Q: The target is Retrovirus-related Pol polyprotein from transposon TNT 1-94, from fabids.

Target sequence: MARETSAAAMRTKLEKLYMRKSLMNRLYLKQRLYSFKMQEGKSIKDQMDEFNKIIDDLANVYVKIDDEDQAVKLLSSLPKSYEHFVDAMLYGREQKLTLEEVQSALNSKELKKK

Starting minibinder: MEESFLAKFIKLFSSNSENKEEFVKQAKKIFKEFEEEFLEEIKEEDDDDDDLGKPKRRFSPKILEDLKEDFYEIIKQFKKLFRKQ

The two are predicted to dock like this:
Amino acid sequence: MARETSAAAMRTKLEKLYMRKSLMNRLYLKQRLYSFKMQEGKSIKDQMDEFNKIIDDLANVYVKIDDEDQAVKLLSSLPKSYEHFVDAMLYGREQKLTLEEVQSALNSKELKKK
Amino acid sequence: MEESFLAKFIKLFSSNSENKEEFVKQAKKIFKEFEEEFLEEIKEEDDDDDDLGKPKRRFSPKILEDLKEDFYEIIKQFKKLFRKQ
């Protein structure tokens, strides 16, 4: 028979695909990271926690992202109102940016708002 | 907010369960459209390498390449669900 047409056969095939969960999860997490953008008017701390969770989840499925790439992605994800903060982080640097530097500066900026 | 690639694959497979060639064509179109959104940002070529050690302002294309590899691997896995003609 050239083709299986039963609903049970189709469901079994889809279940086998879902059992390759690590591949599906990696695709989802990479899409999440690449598309990550912070929304204006929402807590920067909460959104930074969301970003960190994506990075942690990627590490748990063995996807490593260079630290500089993480830092640059976090900066590029900030709302437009942070344009001057982003420029200050990048201006006049001779060394590669690190994620810790971006997050520490963001935390300091958010503390001043209190 | 945007529907995940996996959700799109499942819908596309259900709609084309007997047409492997159309499934593959539409799946590749989905990624091409996603890729084009981000390549428009990259077309404004900043000179990322004008000084050694100067930080990049844009996300590395390596991550997009890694995403593409996984996307096409998923296409390959879905193709296995179709029978030979």

A: All the structures and binding outcomes discussed here are computed predictions, not laboratory measurements.

Q: The first trial is L6V+I74L. Binder L6, in helix 1, touches target M24, while I74, in helix 3, touches target L23 and M24. Does this variant weaken or strengthen the association?

A: It is predicted to strengthen it, and becomes the parent sequence. Both positions keep their partners, but the pose shifts and binder I10 and F13 leave target Y18, M10 and L14. The reshaped side chains may fit the hydrophobic patch better, though neither can be credited alone.

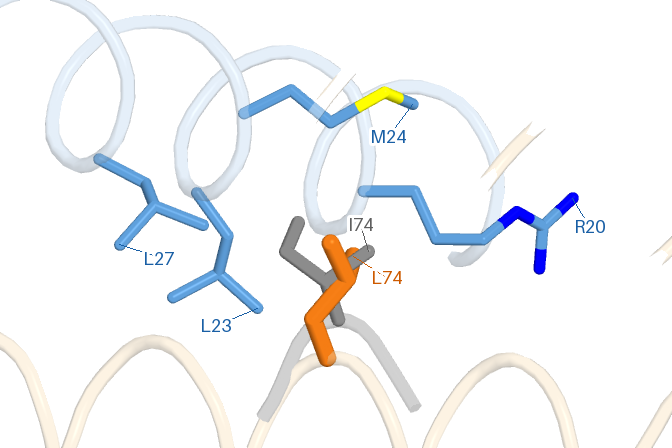
Binder I74L, with the old side chain gray, the new one orange, and target R20, L23, M24 and L27 blue. The close-ups each come from a single predicted structure, whose polar contacts are dashed; some don't hold up in repeat predictions, and the text doesn't count them.

Q: In helix 3, binder R57 grazes target V72, and L67 rests against target L27 and K30. Would R57K+L67A be expected to raise or lower binding?

A: Lower it, most likely, so the parent sequence stays. In a shifted pose, K57 brushes target V72 and L90, and A67 hardly reaches the leucine's partners. Lost hydrophobic packing is a plausible cause, despite new contacts elsewhere.

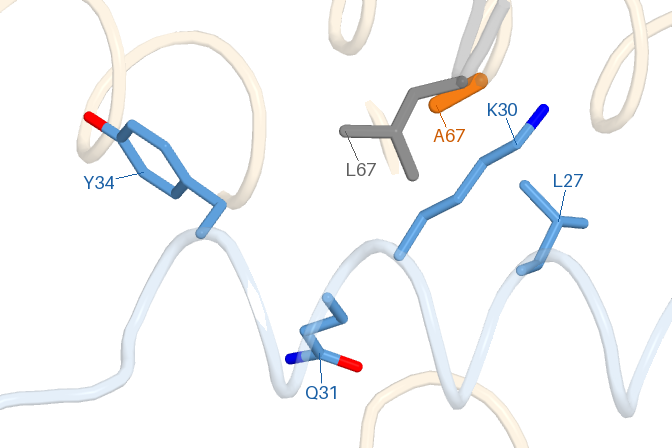
Binder L67A with target L27, K30, Q31 and Y34.

Q: Binder F34, in helix 2, touches target Y34, and F59, in helix 3, lies against target L33, Y34 and K73. Does F34Y+F59R gain or lose affinity?

A: It loses predicted affinity and is dropped. The new tyrosine only skims target Q31, Y34 and S35, and R59 finds no lasting partner. A positive charge probably suits that largely nonpolar site beside a lysine poorly, though the tyrosine may also cost something.

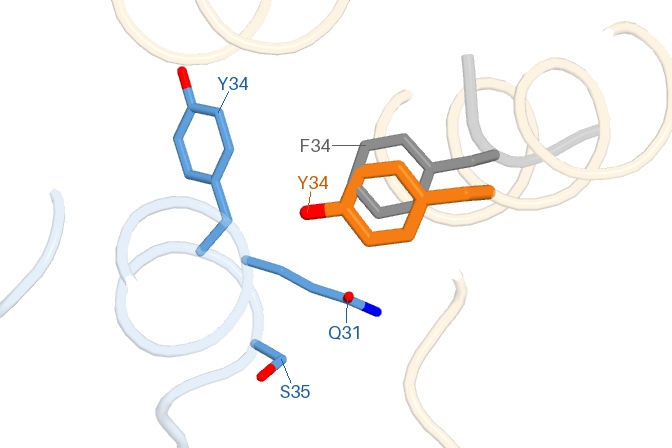
Binder F34Y with target Q31, Y34 and S35.

Q: Binder F78, late in helix 3, leans on target R20 and M24. Can F78D be regarded as beneficial for engaging the target?

A: No, it is predicted to be highly detrimental and is discarded. The variant cannot be placed reliably, so its contacts are unknown. Aspartate might seem a partner for arginine, but it presumably cannot replace the ring's broad nonpolar surface.

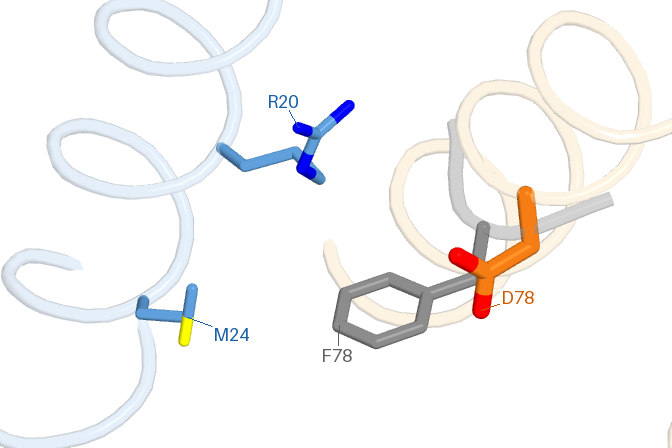
Binder F78D, laid onto the parent sequence's pose, with target R20 and M24.

Q: Binder F5, in helix 1, touches target L27 and Q31, with a backbone hydrogen bond to the latter, and binder F34 meets target Y34. Does F5Y+F34L weaken or strengthen the association?

A: It weakens it greatly in the predictions and is not kept. No trustworthy pose emerges, so contacts cannot tell us whether the added hydroxyl or the lost ring matters more.

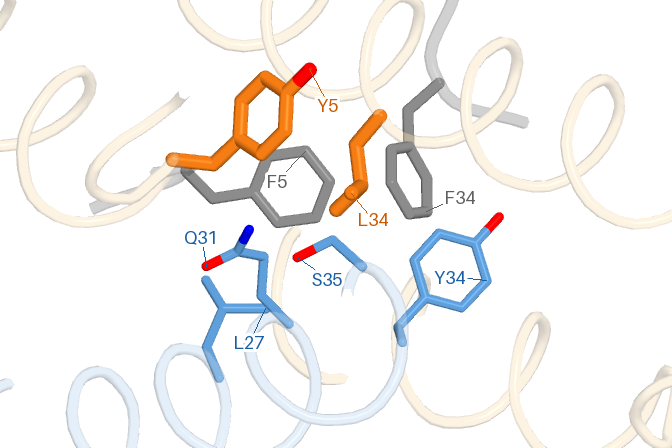
Binder F5Y+F34L with target L27, Q31, Y34 and S35.

Q: F5M+P61K changes that same F5, beside target L27 and Q31, and binder P61 in helix 3, which has no stable target contact. Would it raise or lower binding?

A: Raise it, the predictions suggest, making this the parent sequence. M5 keeps the backbone bond but not the ring's packing, and K61 has no steady partner. As the pose shifts, binder V6 reaches target L27, I10 reaches target M24, and F34 trades target Y34 for Q31. Flexible methionine may let helix 1 settle differently, or removing proline may steady helix 3.

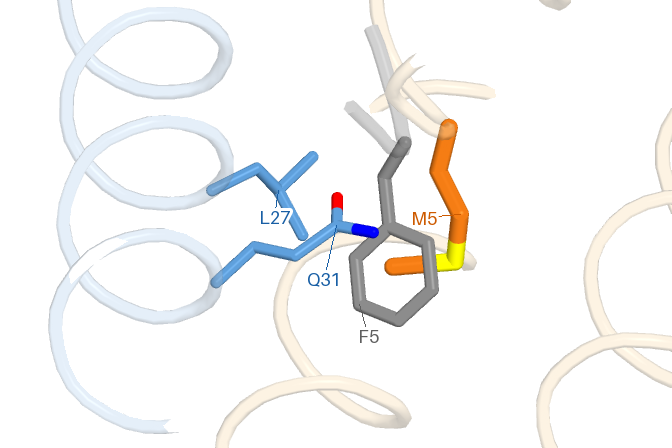
Binder F5M with target L27 and Q31.

Q: Binder L74 now sits among target L23, M24 and L27. Explain whether L74T gains or loses affinity.

A: It loses a great deal of predicted affinity, so leucine stays. T74 reaches only target M24, and binder Q77 loses its packing against target R20. Threonine is probably too short and polar for this hydrophobic patch.

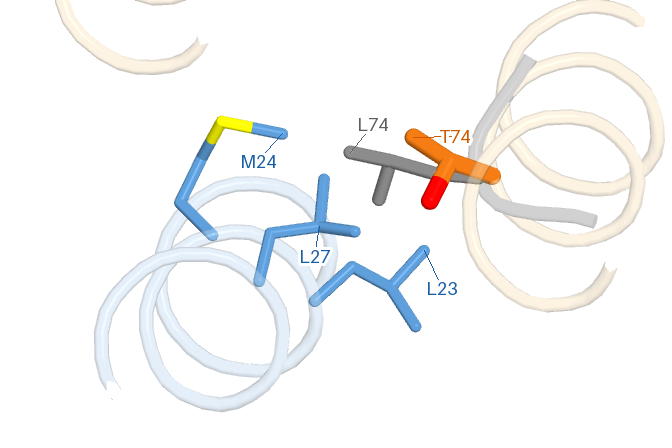
Binder L74T, with the old binder laid onto the new pose, beside target L23, M24 and L27.

Q: Binder M5 makes its backbone bond to target Q31. Binder Q77, in helix 3, touches target M19 and R20, with a backbone hydrogen bond to the arginine. Can M5P+Q77N be regarded as beneficial?

A: No, it is computed to be very detrimental and is rejected. Neither new residue holds a target contact. Proline lacks a backbone amide hydrogen and asparagine has less reach than glutamine, so either could contribute.

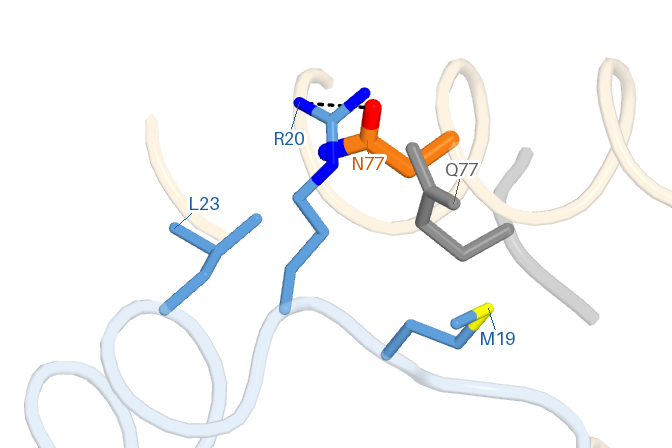
Binder Q77N with target M19, R20 and L23.

Q: Binder E73, in helix 3, touches target L23. Does E73A weaken or strengthen the association?

A: It does neither: predicted binding is about the same, and the parent sequence is unchanged. Alanine still touches target L23, suggesting that this contact has little need of the carboxylate.

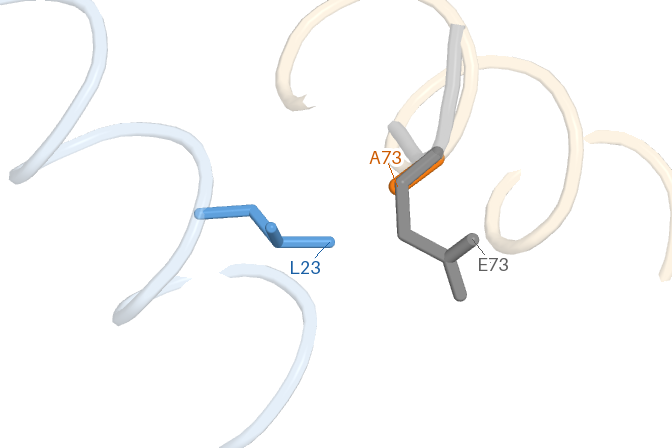
Binder E73A with target L23.

Q: Binder F34 lies against target Q31, and F71, in helix 3, against target L27. Would F34Y+F71M be expected to raise or lower binding?

A: Lower it sharply, most likely, so both phenylalanines remain. The replacements keep those partners, and binder M5 and L67 even gain contact with target L27, so the contacts do not explain the loss. F34Y has now appeared in two unfavorable pairs, but not alone.

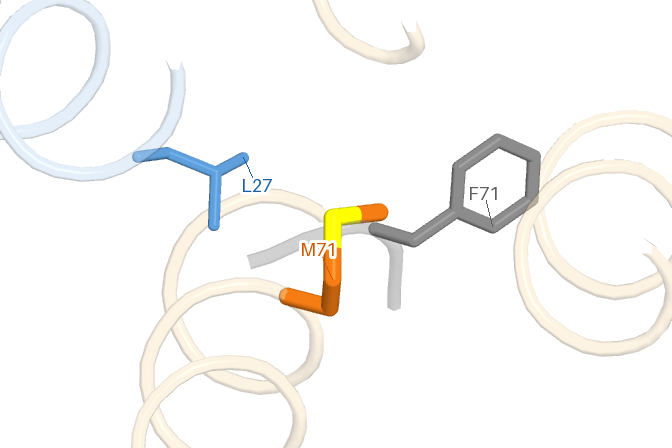
Binder F71M with target L27.

Q: In helix 3, binder I63 touches target K30 and Y34, and F78 touches target R20. Does I63V+F78L gain or lose affinity compared with the parent sequence?

A: It loses heavily in modelled affinity and is set aside. V63 retains only target Y34, and L78 has no consistent partner. The pose moves, parting binder K56 from target S76 and binder F71 from target L27. The smaller side chains may leave the interface underfilled.

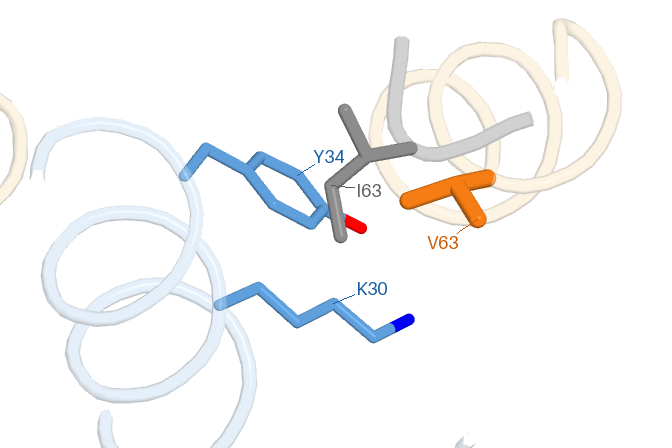
Binder I63V with target K30 and Y34.

Q: Binder M5 has its backbone bond to target Q31, and E41, in helix 2, hydrogen-bonds to target Y34. Is M5S+E41D beneficial for engagement?

A: No, the predictions make it strongly detrimental, and it is not carried forward. S5 loses hold of the target, while D41 touches target Y34 without the hydrogen bond. Aspartate may be too short to make that bond, but its effect cannot be separated from serine's.

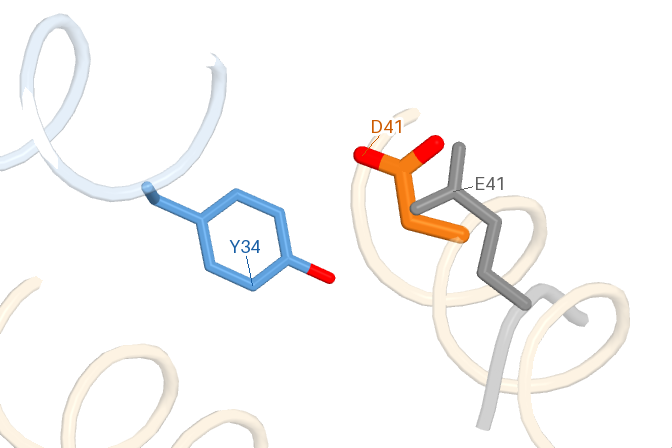
Binder E41D with target Y34.

Q: Binder D66, in helix 3, rests against target K30. Does D66S weaken or strengthen the association?

A: It strengthens the predicted association and joins the parent sequence. Serine keeps the contact and adds hydrogen bonding to target K30, including through backbone. Binder L67 gains target L27 and Q31, although M5 loses its backbone bond. A small hydroxyl may meet this lysine with better geometry than the carboxylate does, despite giving up the opposite charge.

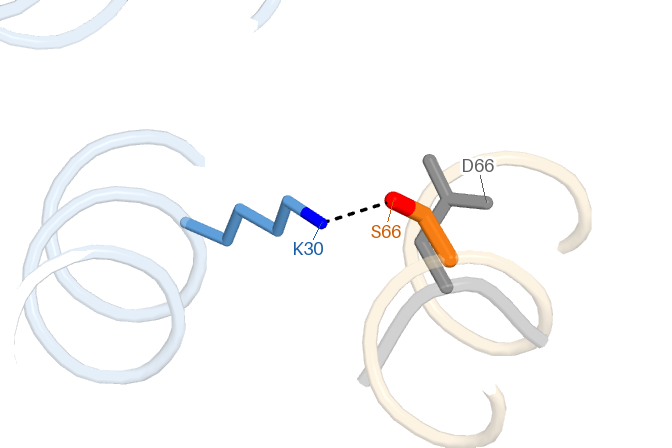
Binder D66S with target K30.

Q: Binder S4, in the loop before helix 1, has no regular partner, and F38, in helix 2, touches target Y34. Would S4T+F38V raise or lower binding?

A: It is expected to raise it, and becomes the parent sequence. T4 meets target Y28, as does binder V6, and M5 regains its backbone bond. V38 still touches target Y34, now joined by binder F34. Threonine's methyl may add packing, or valine may make room for the neighboring ring.

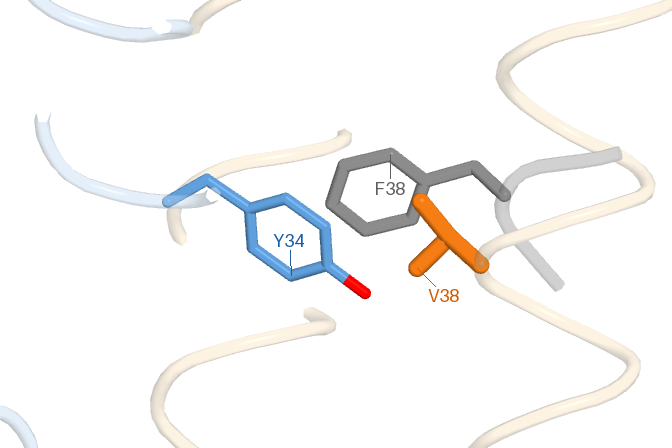
Binder F38V with target Y34.

Q: Binder L67 sits against target L27 and K30. Explain whether L67M gains or loses affinity.

A: It loses predicted affinity, so leucine is retained. M67 keeps both partners and adds target Q31, but contacts around helix 1 rearrange: binder T4 leaves target Y28, I10 leaves target M24, and the backbone bond passes from M5 to V6. The longer side chain may nudge that helix into a poorer fit.

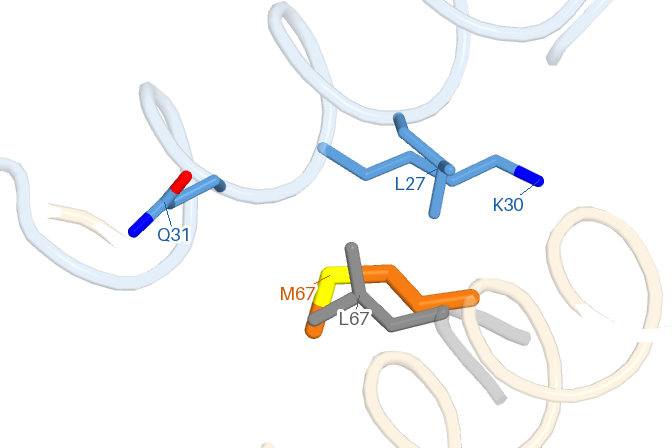
Binder L67M with target L27, K30 and Q31.

Q: L67M+Q77N changes that leucine together with binder Q77, which touches target M19 and R20. Can the pair be regarded as beneficial?

A: No, it is predicted to be detrimental, and the parent sequence stands. M67 again adds target Q31, with similar changes around helix 1. N77 keeps target M19, loses R20 and hydrogen-bonds to the backbone of target K16. That bond apparently does not make up for the methionine.

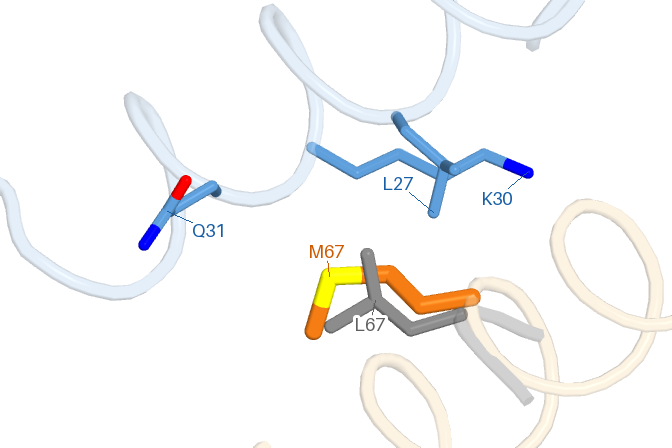
Binder L67M, from the paired trial, with target L27, K30 and Q31.

Q: Which design is best overall?

A: The one carrying S4T+F5M+L6V+F38V+P61K+D66S+I74L. It is predicted to bind far better than the start, with a confidently modelled interface.

Final sequence: MEETMVAKFIKLFSSNSENKEEFVKQAKKIFKEFEEEVLEEIKEEDDDDDDLGKPKRRFSKKILESLKEDFYELIKQFKKLFRKQ

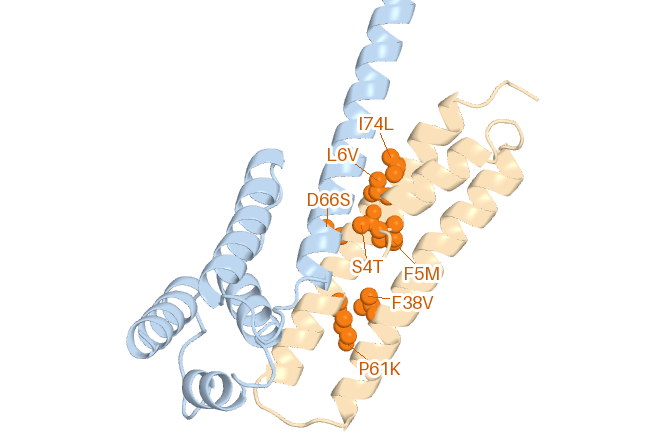
The whole final complex, with the target pale blue, the binder pale orange, and side chains that differ from the start as orange spheres.

Q: What does this target want from a binder?

A: The predictions favor a hydrophobic helix 3 face over target L23, M24 and L27, supplied by binder L67, F71 and L74, with F78 against target R20. Single substitutions support leucine over methionine at 67, leucine over threonine at 74, and phenylalanine over aspartate at 78. Binder T4, M5, V6 and I10 cover the adjoining surface from target M24 to Q31. Binder F34, V38, F59 and I63 give target Y34 nonpolar surroundings while E41 hydrogen-bonds to it, though the evidence there comes from paired substitutions.

Among polar residues, the predictions favor serine at binder position 66, facing target K30. Modelled salt bridges, untested by substitution, join binder D70 to target R26 and K30, and binder R58 and K62 to the target's acidic D66, E68 and D69 patch. Binder position 73 tolerates alanine.

The predictions argue against short polar or charged residues at the hydrophobic positions. More tentatively, they disfavor shortening binder E41, I63, L67 or Q77, replacing F34, F59 or F71, and putting proline, serine or tyrosine at position 5.